User: What is the target, and where is the site?

Advisor: It is bacterial holo-[acyl-carrier-protein] synthase. The site is a largely hydrophobic stretch of strands, bordered by charged helix residues.

User: The target sequence is: MKGIGIDIIEIGRIKDAVNNYGEKFLRRVYSPTEIKYCTRQKAYRIPELAVRFAAKEAYSKAMGTGIKGFGRSNRGLEWQDIEIVNNQDGKPHLSFQGKILDNVQVSLSHSRDYAVASVYVES

The starting nanobody, numbered sequentially rather than by an antibody scheme, is: QVKLEESGGGLVQAGGSLRLSCAASERSFKPYFAAWFRQAPGAEREFVAVIVWVVGIGYYADSVKGRFTISRDNAKVTVYLQMNNLKREDTAVYFCAVSLSRNASISEDDFDYWGQGTQVTVSS

In silico complex, binder last:
């Protein structure tokens, strides 16, 4: 079955989470590889973190399963099972539990204030 | 509270074009997403296109990709569907819908307000 999930998040919300919770937030949501990718010269690239957060939510929405929330829902996919991996050309791909999903396309975009992700899933 | 009103439907020959509009009743209304769905007689309502309101990026069902374009006018709080190269299979009632949630899928359950629909009929 084909599915699509779309998520938009304010970049400032991710910035606030990083500032308030630091590594606790980062390690709950992102893989070590994603954290390394989103870190340049000892600083976090907040927009890159935000689009990956949105992408994980978009994937869970496309699958119809949801993702475990920070207080509203303890059902759904684990954040750490979903990973955004960039190929050598910088194109993002989605990995689930360590496996690149060939039937999934992900698109990441951000503006000054918003991060948008879409996930398209083929059956 | 918020009302959505579709317009622009009608009869068109195959290969032709139509532009649908959907206007919100309140100019201060700001959804996260606006979408078009359609329903042919005897079929379930299906997703057509969705736009992310604040950035204007659109996403499409495979069946309409490359032929349809979703857009919006922020000042008029109006979403549009430009339909080109229409096919007989595009015949349906078209509904606009909006979501106040920051994420959405192709499920109609994710949309909070709906228009009444406008008929599009594509003749041979």
């Amino acid at each position: 079955m084909k599915g699509i999930g779309i998520d938009i998040i304010e970049i400032g919300r991710i910035k606030d989470a990083v500032n308030n919770y630091g590594e606790k937030f980062l390690r709950r949501v992102y893989s070590p590889t994603e954290i390394k990718y989103c870190t340049r010269q000892k600083a976090y690239r907040i927009p890159e973190l935000a689009v990956r957060f949105a992408a994980k939510e978009a994937y869970s929405k496309a699958m119809g399963t949801g993702i475990k929330g920070f207080g509203r829902s303890n059902r759904g996919l684990e954040w750490q099972d979903i990973e955004i991996v960039n190929n050598q050309d910088g194109k993002p791909h989605l990995s689930f539990q360590g496996k690149i999903l060939d039937n999934v396309q992900v698109s990441l975009s951000h503006s000054r204030d918003y991060a948008v992700a879409s996930v398209y899933v083929e059956s | 509270q918020v009302k959505l009103e579709e317009s622009g439907g009608g009869l068109v020959q195959a290969g032709g074009s139509l532009r649908l509009s959907c206007a919100a009743s309140e100019r201060s209304f700001k959804p996260y997403f606006a979408a078009w769905f359609r329903q042919a007689p005897g079929a379930e309502r299906e997703f057509v296109a969705v736009i992310v309101w604040v950035v204007g990026i659109g996403y499409y069902a495979d069946s309409v990709k490359g032929r349809f374009t979703i857009s919006r006018d922020n000042a008029k709080v109006t979403v549009y569907l430009q339909m080109n190269n229409l096919k007989r299979e595009d015949t349906a009632v078209y509904f606009c819908a909006v979501s106040l949630s920051r994420n959405a899928s192709i499920s109609e359950d994710d949309f909070d307000y709906w228009g009444q629909g406008t008929q599009v009929t594509v003749s041979s």

How do they meet?

Advisor: All structures and effects here come from prediction, not measurement, and real binding may differ. The binder's CDR1 and CDR2 cover target Ile4, Ile6, Ile8, Tyr114 and Val116. Its CDR3 pairs backbones with target Ile6 and Ile8, while binder Arg102 forms salt bridges to target Asp7 and Glu57.

User: How should N103T with F111Y rank against the start?

Advisor: Above it in predicted binding, making it the incumbent. Thr103 still packs on target Asp7, loses asparagine's hydrogen bond there, and adds packing on target Lys61. Binder Arg102 gains a hydrogen bond to target Ile8's backbone. Position 111 makes no steady contact either way, so threonine is the likelier cause, though it is not isolated.

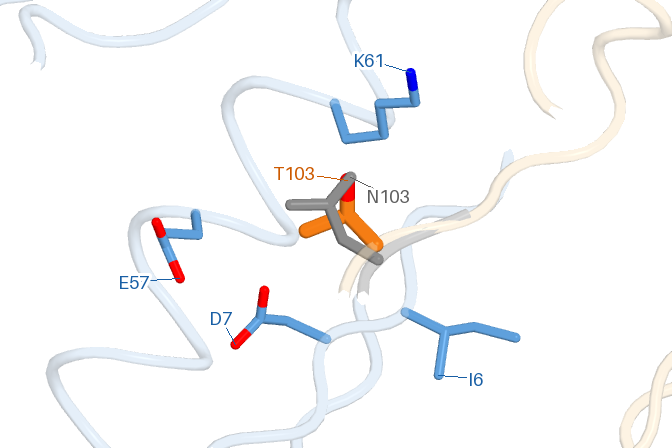
N103T near target Asp7 and Lys61, with the old side chain gray, the new one orange and target residues blue. Only one of the repeated predictions is pictured each time, with dashes for its possible hydrogen bonds; the text counts only contacts that most of the models share.

User: I only have budget for improvements. Does Y59H, T103I and D110W qualify?

Advisor: It doesn't; predicted binding drops sharply. No reliable complex emerges, so new contacts are unknown. The mutations replace Tyr59, which covers target Ile4, Ile6, Ser118 and Tyr120, remove Thr103's hydroxyl beside target Asp7, and eliminate Asp110's salt bridge to target Lys61. Any could matter.

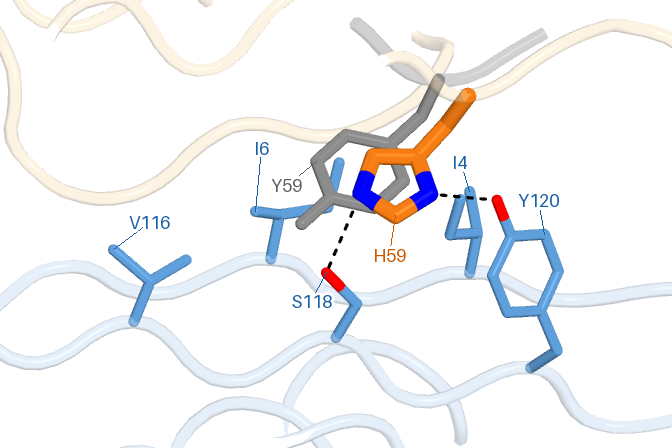
Y59H near target Ile4, Ile6 and Ser118.

User: Estimate whether V55M, I106W and D110E improve, impair or maintain binding.

Advisor: They likely impair it. Met55 reaches target His110, Ser111, Tyr114 and Val116, where valine only grazes Val116. Trp106 extends from target Ile4 to Ile6 and Tyr120, and Glu110 keeps the salt bridge. However, binder Phe47, Val52 and Tyr59 lose packing, suggesting that the added bulk displaces neighbors.

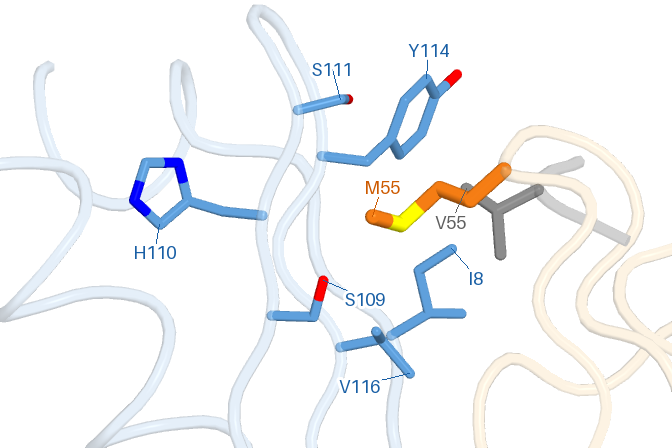
V55M near target His110, Ser111, Tyr114 and Val116.

User: I'm planning I57L with Y59G. What happens to binding?

Advisor: It is predicted to decrease greatly. Position 57 touches the target only lightly with either side chain. Gly59 gives up tyrosine's packing and just brushes target Tyr120, so uncovering that hydrophobic patch is the probable cost.

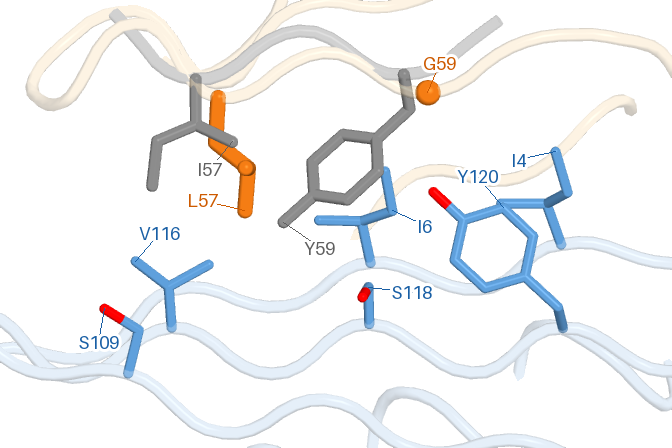
Y59G and I57L near target Ile6, Val116 and Tyr120.

User: Do Y32A, V54F and I106L tend to improve or spoil binding?

Advisor: They tend to spoil it, in the model. Phe54 adds target Ile8 to its Tyr114 contact, and Leu106 adds target Met1 to Ile4. But Ala32 no longer reaches target Ile8, and binder Phe47 and Asp62 leave target Met1. Those losses may outweigh the gains.

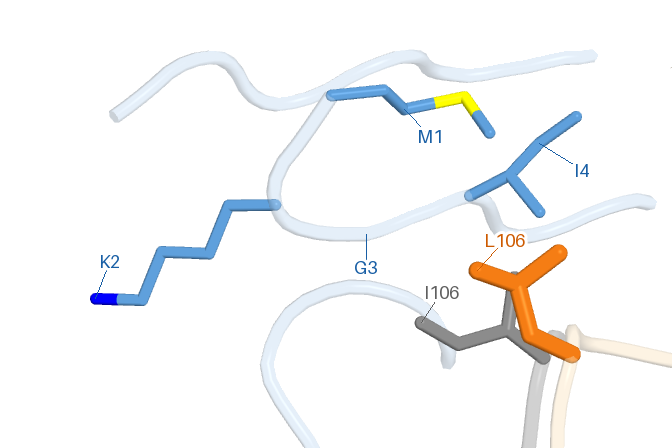
I106L near target Met1 and Ile4.

User: Where should Y32F with S105P rank against the incumbent?

Advisor: Far below it in predicted binding, with no dependable pose. In the incumbent, Tyr32 rests on target Ile8 and Ser105 on target Lys61. Proline could distort the neighboring backbone pairing, but the lost tyrosine hydroxyl may also count.

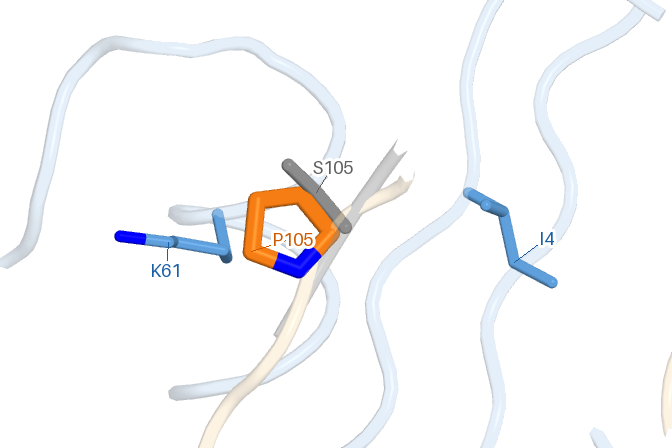
S105P near target Ile4 and Lys61.

User: Does F33M with V55T earn a place in my budget?

Advisor: No; computed binding goes far down. Phe33 spans target Ile6 and Ile8, whereas Met33 holds only Ile6. Thr55, like valine, merely skims target Val116. A flexible chain probably covers those isoleucines less well than a ring.

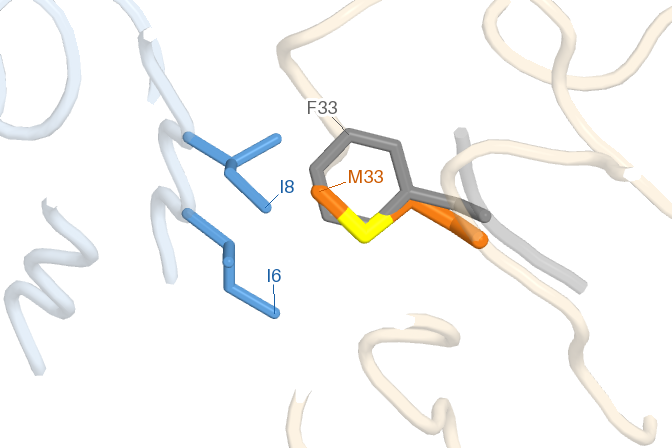
F33M near target Ile6 and Ile8.

User: What is your estimate for A104V, S105T and D109S?

Advisor: They likely improve binding greatly, and this becomes the incumbent. Val104 keeps the backbone hydrogen bond to target Ile6. Thr105 adds target Ile4 to its Lys61 packing, and binder Thr103 now hydrogen-bonds to target Asp7. Position 109 has no lasting contact before or after. Beta-branched residues favor extended backbones and may steady the pairing, although credit belongs to the set.

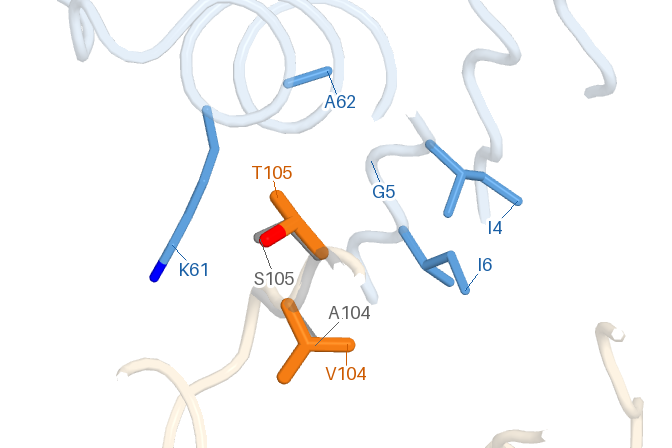
A104V and S105T near target Ile4, Ile6 and Lys61.

User: What happens if I introduce V54A with I106F?

Advisor: Predicted binding increases, and both mutations join the incumbent. Phe106 packs on target Ile4, which isoleucine only grazes at this stage. Ala54 stays on target Tyr114, and binder Val55 joins it, perhaps given room by the smaller neighbor. Binder Tyr59 leaves target Ile4, and binder Asp62 loses a hydrogen bond to target Met1, apparently tolerable losses.

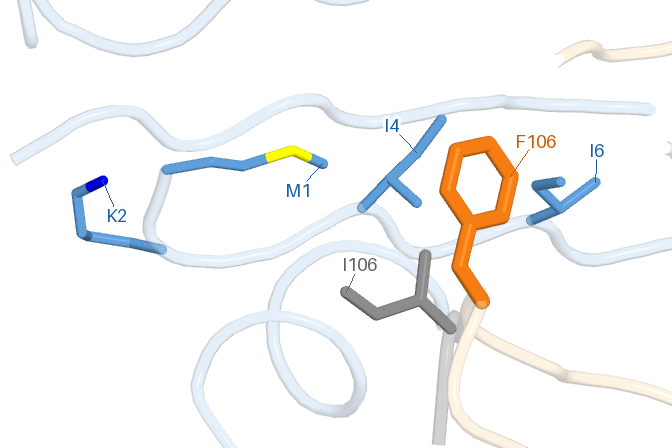
I106F near target Ile4 and Ile6.

User: Does F33W with Y59F help or hurt?

Advisor: It is expected to hurt badly. Trp33 keeps target Ile6 and Ile8 and adds Asp7, while Phe59 retains tyrosine's packing on target Ile6 and Ser118. The contacts don't explain the drop; tryptophan's bulk or the missing hydroxyl might.

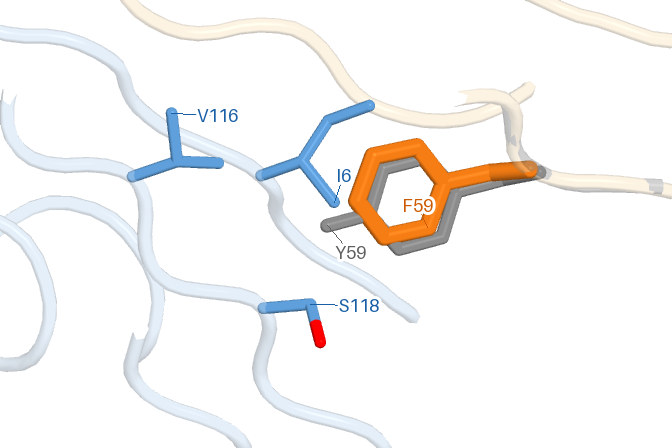
Y59F near target Ile6 and Ser118.

User: How should Y32F with T105E rank?

Advisor: Far below the incumbent, by prediction. Phe32 still meets target Ile8, Glu105 still meets target Ile4 and Lys61, and binder Val55 shifts from target Tyr114 to Val116. Glutamate gains no salt bridge, so its charge may sit poorly beside isoleucine. Y32F appears in both this step and the proline step, so it remains suspect too.

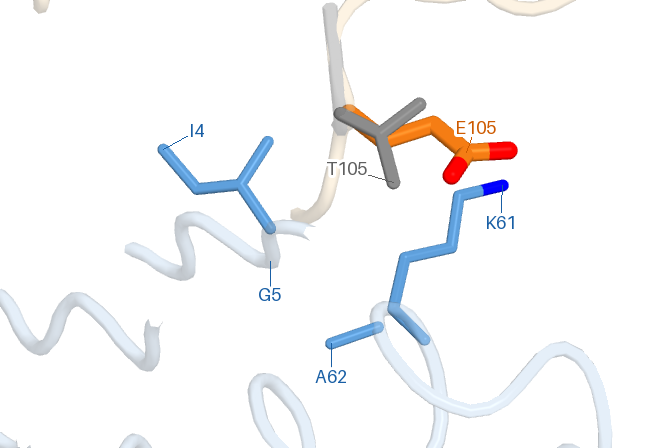
T105E near target Ile4 and Lys61.

User: Do V52L, A54G and T105I qualify as an improvement?

Advisor: They don't; modelled binding falls steeply. Leu52 adds target Ile6 to Ile8 and Val116, Ile105 keeps threonine's partners, and binder Tyr32 and Val55 gain packing. Gly54, though, nearly lets go of target Tyr114. A looser CDR2 or crowding by the larger side chains could be responsible.

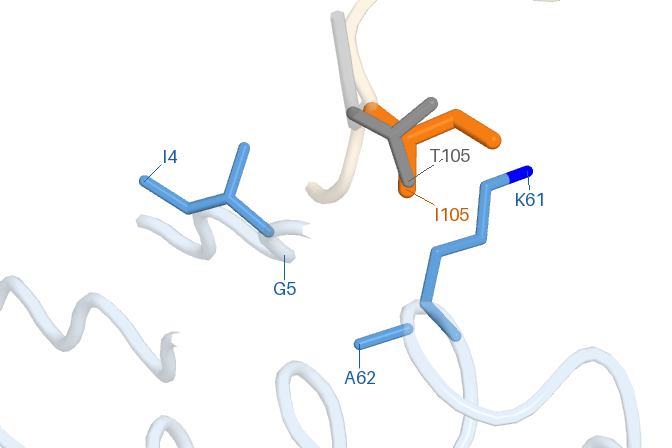
T105I near target Ile4 and Lys61.

User: Estimate the effect of Y32V with V104R.

Advisor: It likely impairs binding severely. Val32 scarcely reaches target Ile8. Arg104 loses the backbone bond to target Ile6 and brings positive charge near target Lys61. Binder Arg102, Thr103 and Thr105 also lose contacts, consistent with repulsion unsettling CDR3.

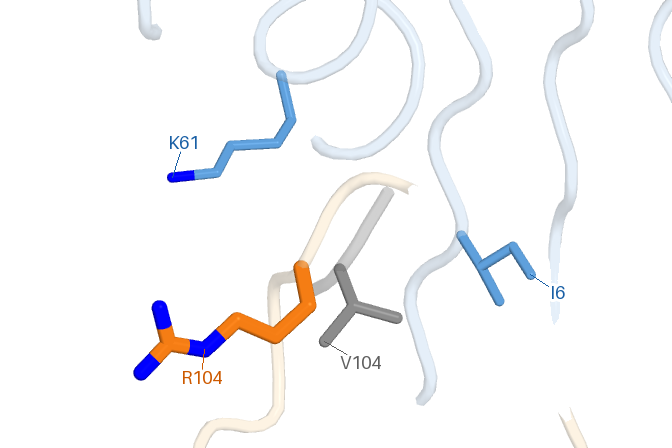
V104R near target Ile6 and Lys61.

User: Suppose I introduce A54P, T103N and T105S. What happens?

Advisor: Predicted binding stays about level, so the incumbent remains. Pro54 adds target Ile8 to Tyr114, and binder Val55 gains target Val116. Asn103 keeps the hydrogen bond to target Asp7 but leaves Lys61, while Ser105 keeps threonine's contacts. Small polar residues seem acceptable at 103 and 105, unless gains and losses cancel.

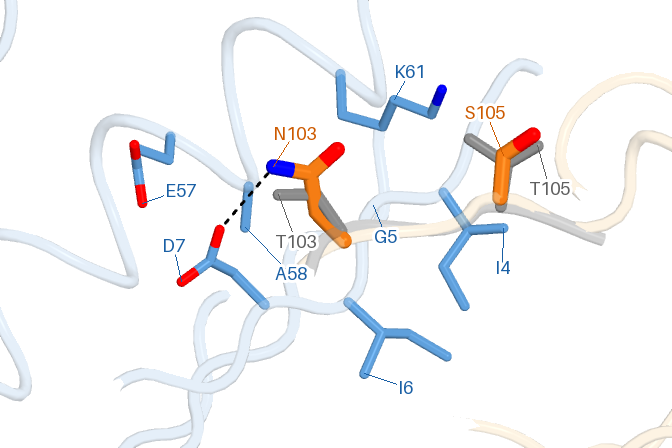
T103N and T105S near target Ile4, Asp7 and Lys61.

User: Would Y59V, R102M and V104S improve or spoil binding?

Advisor: They are predicted to spoil it badly, leaving no trustworthy pose. Methionine cannot reproduce Arg102's salt bridges to target Asp7 and Glu57, Val59 lacks the ring that covers target Ile6, and serine may support the backbone pairing less well. Their shares cannot be separated.

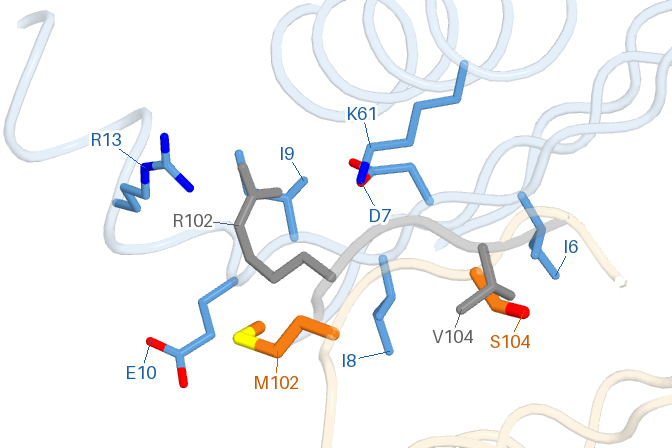
R102M and V104S near target Ile6, Asp7 and Ile8.

User: Which design is best overall?

Advisor: The one carrying V54A, N103T, A104V, S105T, I106F, D109S and F111Y. It has a confidently modelled interface and far better predicted binding than the start.

Its sequence is: QVKLEESGGGLVQAGGSLRLSCAASERSFKPYFAAWFRQAPGAEREFVAVIVWAVGIGYYADSVKGRFTISRDNAKVTVYLQMNNLKREDTAVYFCAVSLSRTVTFSESDYDYWGQGTQVTVSS

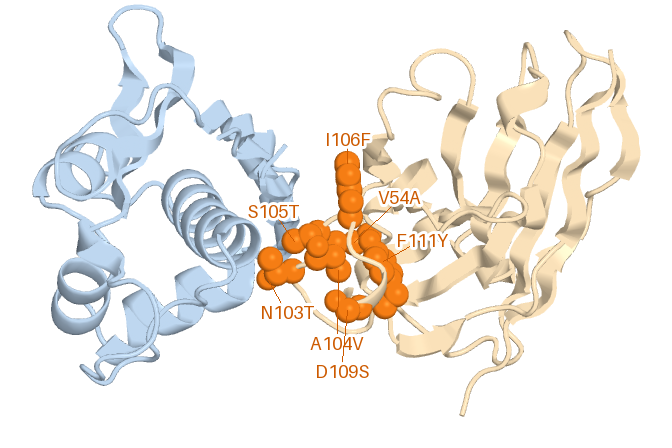
The final complex, with the target pale blue, the binder pale orange and side chains that differ from the start as orange spheres.

User: What does this target want from a binder?

Advisor: The predictions favor a CDR3 paired with the backbone of target Ile6 and Ile8, with binder Arg102 engaging target Asp7 and Glu57, and binder Asp110 engaging target Lys61. Between them, they favor small polar residues at 103 and 105, valine at 104, and phenylalanine at 106 against target Ile4.

They also favor keeping binder Tyr32, Phe33, Val52 and Tyr59 over the hydrophobic strands, with a compact residue such as alanine at 54 against target Tyr114. They disfavor replacing those aromatics, placing positive charge near target Lys61, putting proline, glutamate or isoleucine at 105, and adding bulk merely to gain contacts. Every step combines mutations, so each single-position preference is an inference.